# Side-chain swaps in a minibinder against the Shedu protein SduA

The target is the Shedu protein SduA C-terminal domain-containing protein from Bacteroidota.

Target sequence: MLYDRDYKILTEEEKKIWEKVESIFIKEKTRKKGGVSVKGLDNYYKNLPTAALHYQQLFPNNYLDADSYCEKENYTTLQEFKVLLGKGCTEQEILNFIRVKKAYFIITSLFGTTPFNFGHHVAFAFKEFELPSSYVVDFLLVGKNSGGYEFIFVELESPHGLITTADGEFGACIRKGIKQVEDWDIWLEKHYSSLKLVYNKYLGNMHPLPLEFYELDKSRLHYVVVAGRRKNFNQKTYQAKRRLLKSKNILVLHYDNLIDNSIFLLKHRYKVALPEK

Starting binder: MSELERFLIVLLKIKRTDDSLYSGLMKLKGELGEAKDRGEGNGKAIAREQKRYEKQAKKLDAFAKSIATKPNLRYMILDADDLYAEYERTQQ

Predicted complex (target, then binder):
Amino acid sequence: MLYDRDYKILTEEEKKIWEKVESIFIKEKTRKKGGVSVKGLDNYYKNLPTAALHYQQLFPNNYLDADSYCEKENYTTLQEFKVLLGKGCTEQEILNFIRVKKAYFIITSLFGTTPFNFGHHVAFAFKEFELPSSYVVDFLLVGKNSGGYEFIFVELESPHGLITTADGEFGACIRKGIKQVEDWDIWLEKHYSSLKLVYNKYLGNMHPLPLEFYELDKSRLHYVVVAGRRKNFNQKTYQAKRRLLKSKNILVLHYDNLIDNSIFLLKHRYKVALPEK
Amino acid sequence: MSELERFLIVLLKIKRTDDSLYSGLMKLKGELGEAKDRGEGNGKAIAREQKRYEKQAKKLDAFAKSIATKPNLRYMILDADDLYAEYERTQQ
Repeated sequence: MLYDRDYKILTEEEKKIWEKVESIFIKEKTRKKGGVSVKGLDNYYKNLPTAALHYQQLFPNNYLDADSYCEKENYTTLQEFKVLLGKGCTEQEILNFIRVKKAYFIITSLFGTTPFNFGHHVAFAFKEFELPSSYVVDFLLVGKNSGGYEFIFVELESPHGLITTADGEFGACIRKGIKQVEDWDIWLEKHYSSLKLVYNKYLGNMHPLPLEFYELDKSRLHYVVVAGRRKNFNQKTYQAKRRLLKSKNILVLHYDNLIDNSIFLLKHRYKVALPEK
Repeated sequence: MSELERFLIVLLKIKRTDDSLYSGLMKLKGELGEAKDRGEGNGKAIAREQKRYEKQAKKLDAFAKSIATKPNLRYMILDADDLYAEYERTQQ
């Protein structure tokens, strides 16, 4: 769970406030000509509880709230992550760090990676996402743009393994991650519609599951393998990376790309300043 | 044009401006990252891309700051496409 509470459940106080705000707003929306006023919109958003913003999302517990990026602790957590990467850590230690520190912003920073053009305003993150009976995906990121929802399936590998052989091929560690992603792609081609049952476990109460989540369109699917450090990538590595992206739509990144993306995310996101009272 | 429609058009314009500035900054961030990834001996290119990135970042930061002082506006901007679509439905 990304958060310390279940946003599918509002407190009695939150529910009362939200129901009152909604009833006033619905009354305005159902009026004949004119509908809701500008003042009505302002009053709605001014009085909406913060928890209701999550509650009304497609996936309340997976919604990436802009305030989740504004926490001052995230800069300290990012420095701790750099230290972890510098001391010969395993991929499991990285996964544990992210879970324990709730440092999911390191992964969701991938929305700031070229060529991705989605998830700036509406985005979700899933950890340990199940491909039923077959695989567990380290992280799934879902973002919306004007063309609908797009998906990033993420595999984390060792920051210290052999990345590129002398021949310019990917090393054993990163080839493992590539094969894992290829197995996901084959599975998704055959079984994508079965994900409807998986997504329904996360689905909130306000919206039906959109078609993009259970009708396959491979142009909406993106794959990322994260392995190694910037110093491990050489000219042959970048050549292999470009070929893999073009041939199989698999993007290979290193952990310093995640650090750079996280700094970008922490500096340049919107802030939501909600009143305490 | 009604006051509501005018307001919703402004919201859509603000959202488009934000998306454009963010997308531009993302592109420059990517180019800077690629310059850094090419490694040693590329310092002139890195400095040039850093300057371009910083210029664009200042534009986005100034824009984001104006939005950040109005929390109601930020949520309306996030919903702007849905709000406009709802408005259009009421006009039919």

All structures here are computed, and each effect comes from comparing predicted interfaces rather than from measurement.

## N72→S

The first mutant, N72→S in the loop before the binder's third helix, leaves predicted binding about the same. Like asparagine, serine hydrogen-bonds to target D42 and rests against Y45 and K46, so the smaller polar group seems to do the same job. The starting design remains the incumbent.

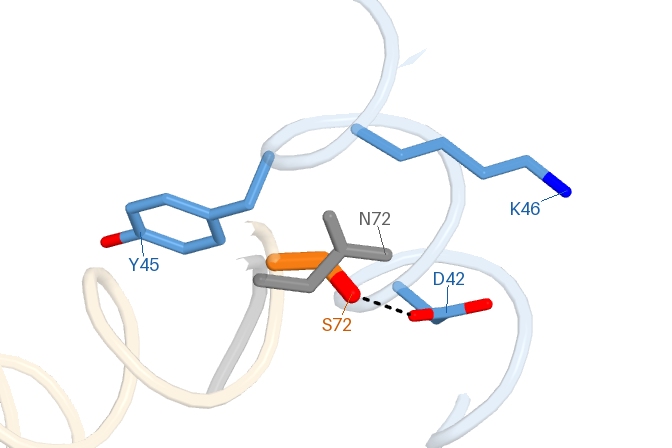
N72→S beside target D42, Y45 and K46, with the old side chain gray, the new one orange and target residues blue. Each close-up shows one of several predicted models, with close polar atoms joined by dashes; some don't hold up in repeat predictions, and the text doesn't count them.

## N72→R

With N72→R, computed binding again hardly moves. Arginine gives up target D42 and K46 and hydrogen-bonds to the backbone of Y45 and L48, while binder K70 forms a salt bridge with D42. The exchange looks roughly even, and the swap is not kept.

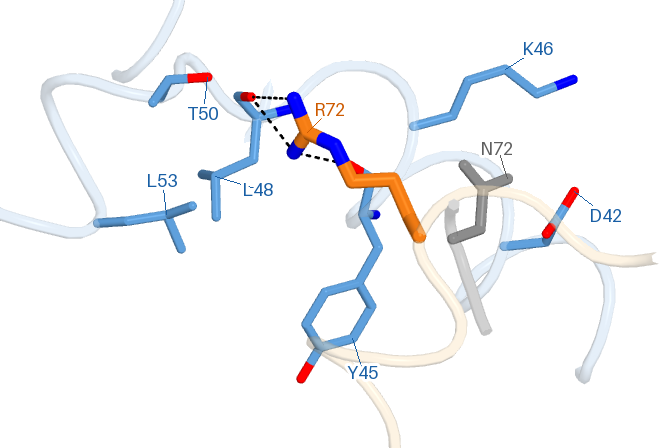
N72→R with target D42, Y45, K46 and L48.

## E86→D

E86→D, in helix 3, makes no appreciable predicted difference. The shorter acid still forms the salt bridge to target K29, whose flexible side chain can probably accommodate either length. The incumbent stands.

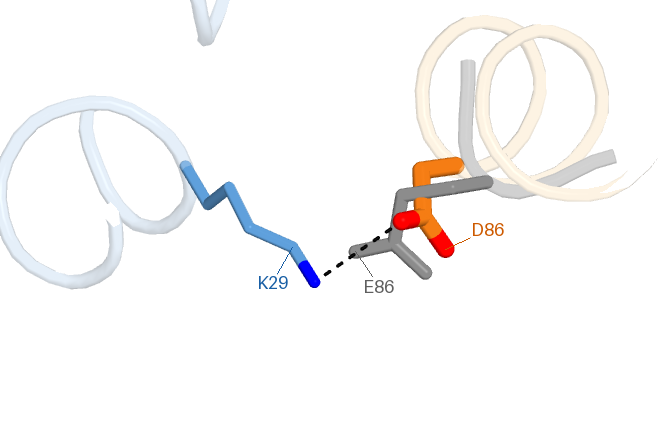
E86→D opposite target K29.

## L8→W/D18→M/K29→S/P71→W

L8→W/D18→M/K29→S/P71→W brings a large predicted loss and is dropped. The mutant cannot be placed reliably on the target, so only the old contacts can guide us. In helix 1, L8 grazes target L41, D18 hydrogen-bonds to H120, H121 and Y270, and binder K29 bonds to N261 and the G112 backbone. Loop residue P71 has no stable partner. Losing the polar anchors is a plausible cause, but this mutant cannot apportion blame.

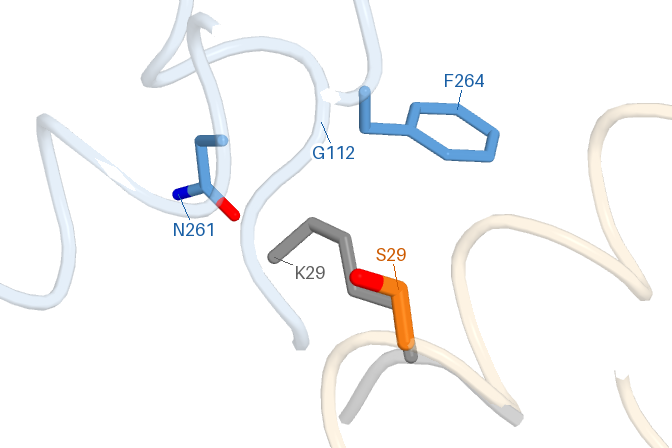
Binder K29→S with target G112, N261 and F264.

## L78→R

L78→R, in helix 3, is predicted to bind better. Leucine touches only target H121. Arginine keeps that contact, extends along V122 and hydrogen-bonds to Y63, although binder L60 loses target H268. The site appears to suit a long side chain ending in a hydrogen-bond donor. This mutant becomes the incumbent.

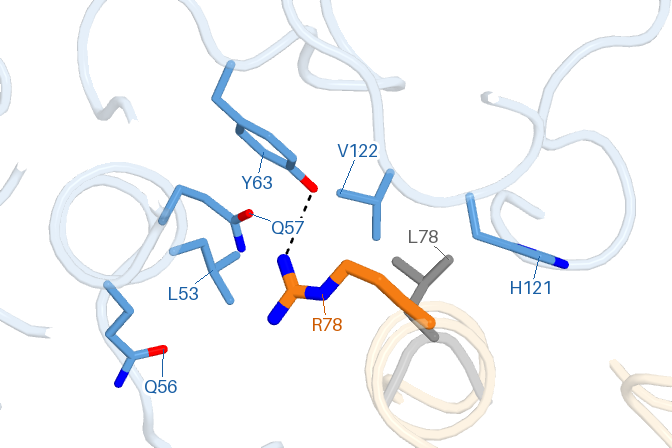
L78→R among target Y63, H121 and V122.

## S23→Y

Computed binding goes up with S23→Y in helix 1. Serine has no lasting contact, whereas tyrosine lies against target N117 and H120 and hydrogen-bonds to the backbone of F118 and H120. Reaching this target loop presumably outweighs the loss of binder T90's hold on target G34. Y23 joins R78 in the incumbent.

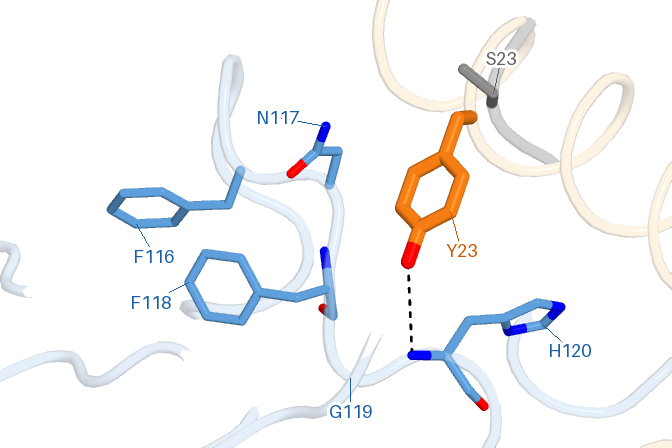
S23→Y beside target N117, F118 and H120.

## K29→S

On its own, K29→S in binder helix 1 makes a far poorer predicted binder. Serine still touches target F264, but the hydrogen bonds to N261 and the G112 backbone are gone. Lysine's reach and terminal amine both seem to matter, and this swap may account for much of the earlier combined loss. Lysine stays.

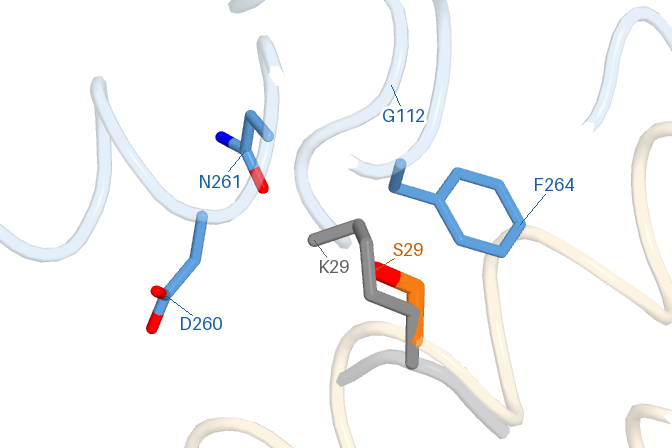
Binder K29→S facing target G112, N261 and F264.

## N72→R with R78 and Y23 present

In this background, the loop swap N72→R gives a predicted gain and is carried forward. The incumbent's asparagine now only leans on target Y45, without its original bond to D42. Arginine bonds to the Y45 and L48 backbone and also to T50. Having less to give up and more to gain may explain why a previously neutral swap now helps.

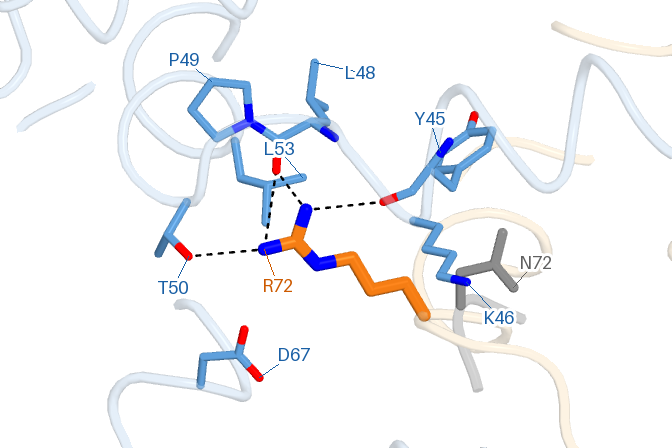
N72→R with target Y45, L48 and T50.

## K29→F

Computed binding falls steeply with K29→F in binder helix 1, and no dependable pose emerges. A ring might seem a good neighbor for target F264, but it cannot supply lysine's hydrogen bonds to G112 and N261. Serine loses those too, which points to them as the important feature. The swap is discarded.

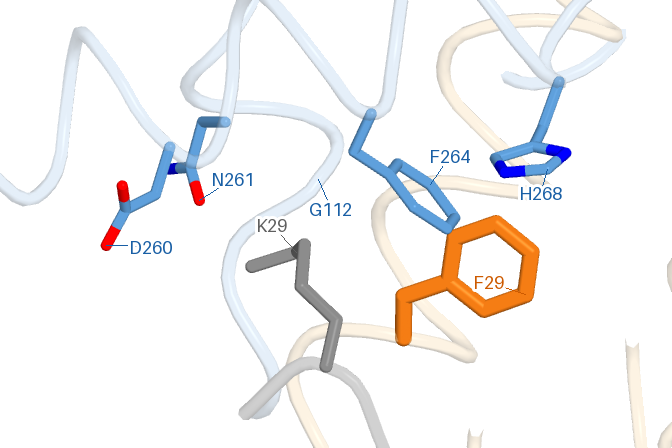
The K29→F mutant laid onto the earlier design's pose, with target G112, N261 and F264.

## L25→I

L25→I, also in helix 1, is predicted to bind much worse. Leucine spans target F264 and H268, while isoleucine reaches only F264, and binder Y22 loses H268 as well. Branching closer to the backbone probably spoils the fit against these rings, even though size and hydrophobicity are unchanged. The incumbent keeps leucine.

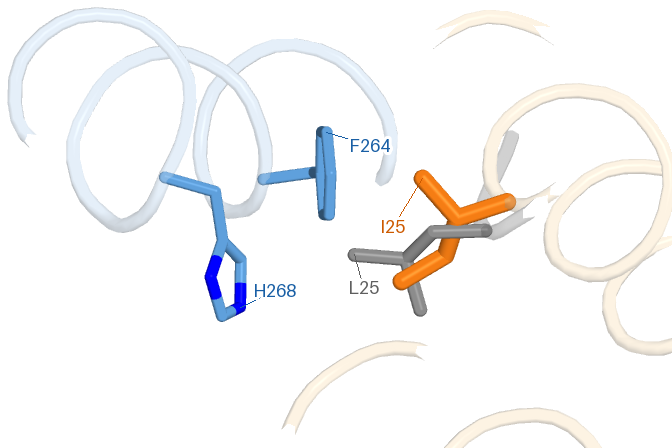
L25→I against target F264 and H268.

## Y22→T/L28→A/E40→P/R72→G

Y22→T/L28→A/E40→P/R72→G is a better predicted binder and becomes the incumbent. In helix 1, T22 retains tyrosine's contacts with target H120, F264 and R269 but not H268. Position 28 in that helix and position 40 in the following loop have no steady target contact before or after. Glycine at 72 surrenders arginine's hydrogen bonds and just brushes Y45.

Meanwhile, binder Y23 and K27 settle against target T114, with Y23 leaving F118 and H120. The contacts do not readily explain the gain, and no single swap can be credited.

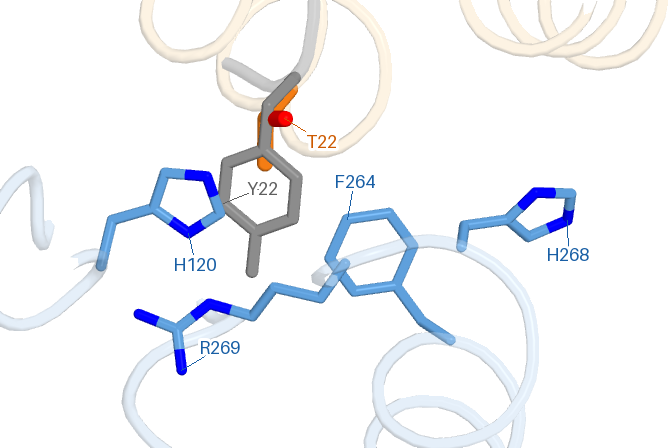
Y22→T with target H120, F264, H268 and R269.

## A64→E

A64→E, in helix 2, results in a predicted loss. Alanine sits against target K271 and V272, whereas glutamate leaves them and only skims H268 and R269. Binder D18 also loses H120 and V272. Despite the basic neighbors, the spot seems to prefer a small nonpolar group, and alanine is retained.

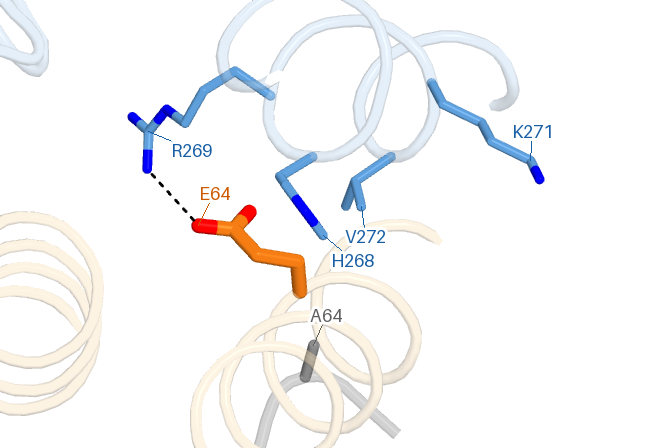
A64→E near target H268, R269, K271 and V272.

## K15→E

Computed binding goes down with K15→E in helix 1. Both residues lie against target H121, so the local contact does not explain the result. Farther away, binder K70 loses its salt bridge to target D42 and M26 loses T114, suggesting that the charge reversal shifts the pose. The incumbent is unchanged.

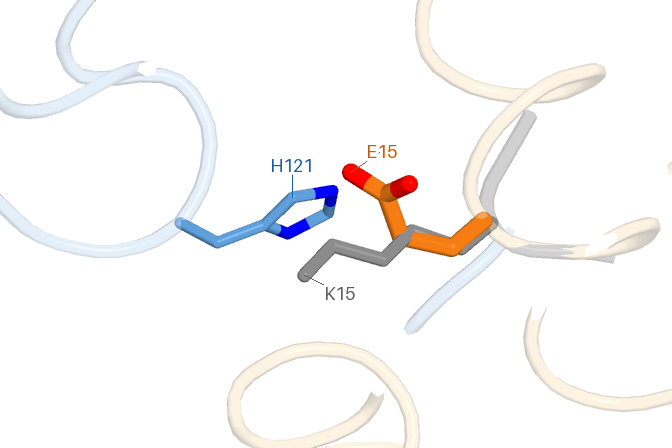
K15→E beside target H121.

## R74→E

R74→E, in helix 3, is a poorer predicted binder and is set aside. Glutamate keeps arginine's contacts with target A273 and L274 and adds A66, but binder Y23 and M26 come away from T114. An acid may be unwelcome near target D67, although that is only an inference.

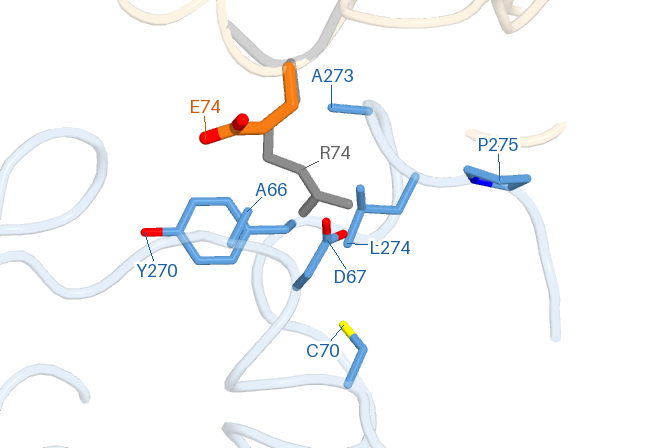
R74→E with target A66, D67, A273 and L274.

## T22→R/K36→L/G72→D/Y75→R

The predicted loss from T22→R/K36→L/G72→D/Y75→R is large. In helix 1, R22 gains backbone hydrogen bonds to target H268 and R269 but leaves F264, while L36 removes a like-charge pairing with R230 along with most of that contact. In the loop, D72 brings an acid close to target D42. In helix 3, R75 still lies against Y45 and L53, but replaces tyrosine's hydrogen bonds to D65 and D67 with a salt bridge to D67.

Repulsion at D42 and the lost tyrosine ring are both suspects, though neither is isolated. None of these swaps is kept.

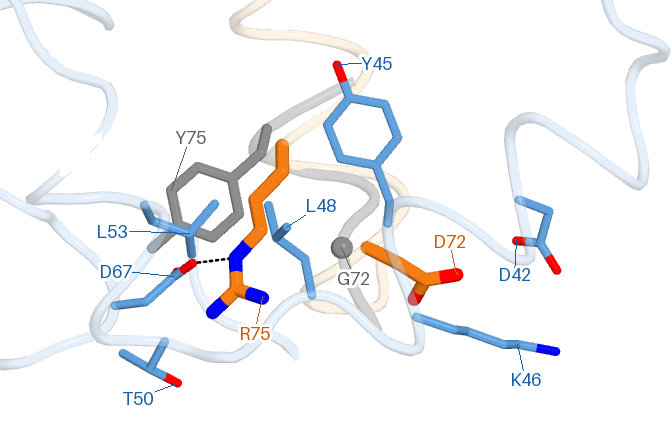
Y75→R and G72→D with target D42, Y45, L53 and D67.

## M26→F

M26→F, in helix 1, is predicted to bind far worse. Methionine fits among target G112, T114 and F264. Phenylalanine adds F111 and R269, and its backbone bonds to T114, but binder T22 loses F264 while Y23 and K27 lose T114. The rigid ring probably displaces its neighbors where a flexible chain can adapt. Methionine stays.

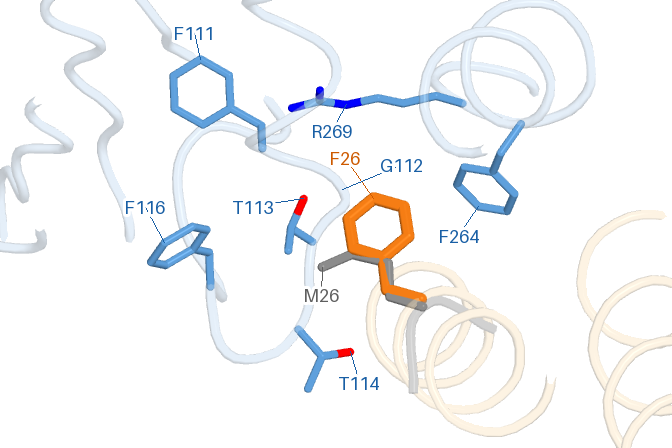
M26→F among target F111, G112, T114, F264 and R269.

## L83→F

With L83→F in helix 3, computed binding drops sharply. Either side chain contacts target L41 and Y45, so there is no clear local explanation. Binder E3 loses target V38, T22 loses F264 and Y23 loses T114, hinting that the extra bulk unsettles the wider interface. The incumbent holds.

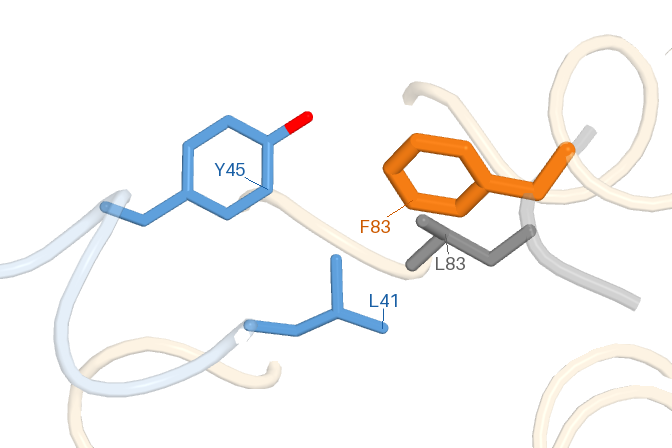
L83→F against target L41 and Y45.

## The final design and what the target favors

The best design overall is the one made by Y22→T/L28→A/E40→P/R72→G. Relative to the start it carries Y22→T/S23→Y/L28→A/E40→P/N72→G/L78→R. It is predicted to bind far better, with a confidently modelled interface.

Final binder: MSELERFLIVLLKIKRTDDSLTYGLMKAKGELGEAKDRGPGNGKAIAREQKRYEKQAKKLDAFAKSIATKPGLRYMIRDADDLYAEYERTQQ

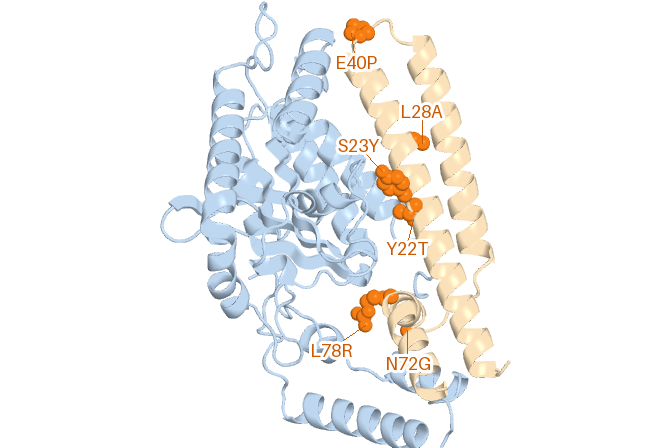
The final complex, with the target pale blue, the binder pale orange and side chains that differ from the start as orange spheres.

The predictions favor a closely fitted helix 1 around target F264. Binder position 29 wants lysine's long reach to N261 and the G112 backbone, position 25 wants leucine across F264 and H268, and position 26 wants flexible methionine. Tyrosine at 23 reaches the target loop bearing T114 and N117. Acids at 18, 19 and 37 engage target H120, H121 and R230 respectively, though none is tested alone.

On helix 3, the predictions favor arginine at 78 to reach target Y63, and leucine at 83 against L41 and Y45. Binder Y75, M76 and D79 also surround Y45, and either acid at 86 pairs with target K29. In helix 2, small A64 suits target K271 and V272. Loop position 72 is more tolerant, with effects that depend on the background.

The swaps to avoid, by these predictions, are serine or phenylalanine at 29, isoleucine at 25, phenylalanine at 26 or 83, and glutamate at 15, 64 or 74. Added bulk is favored where it reaches unused target surface, and disfavored where the existing side chain already fits.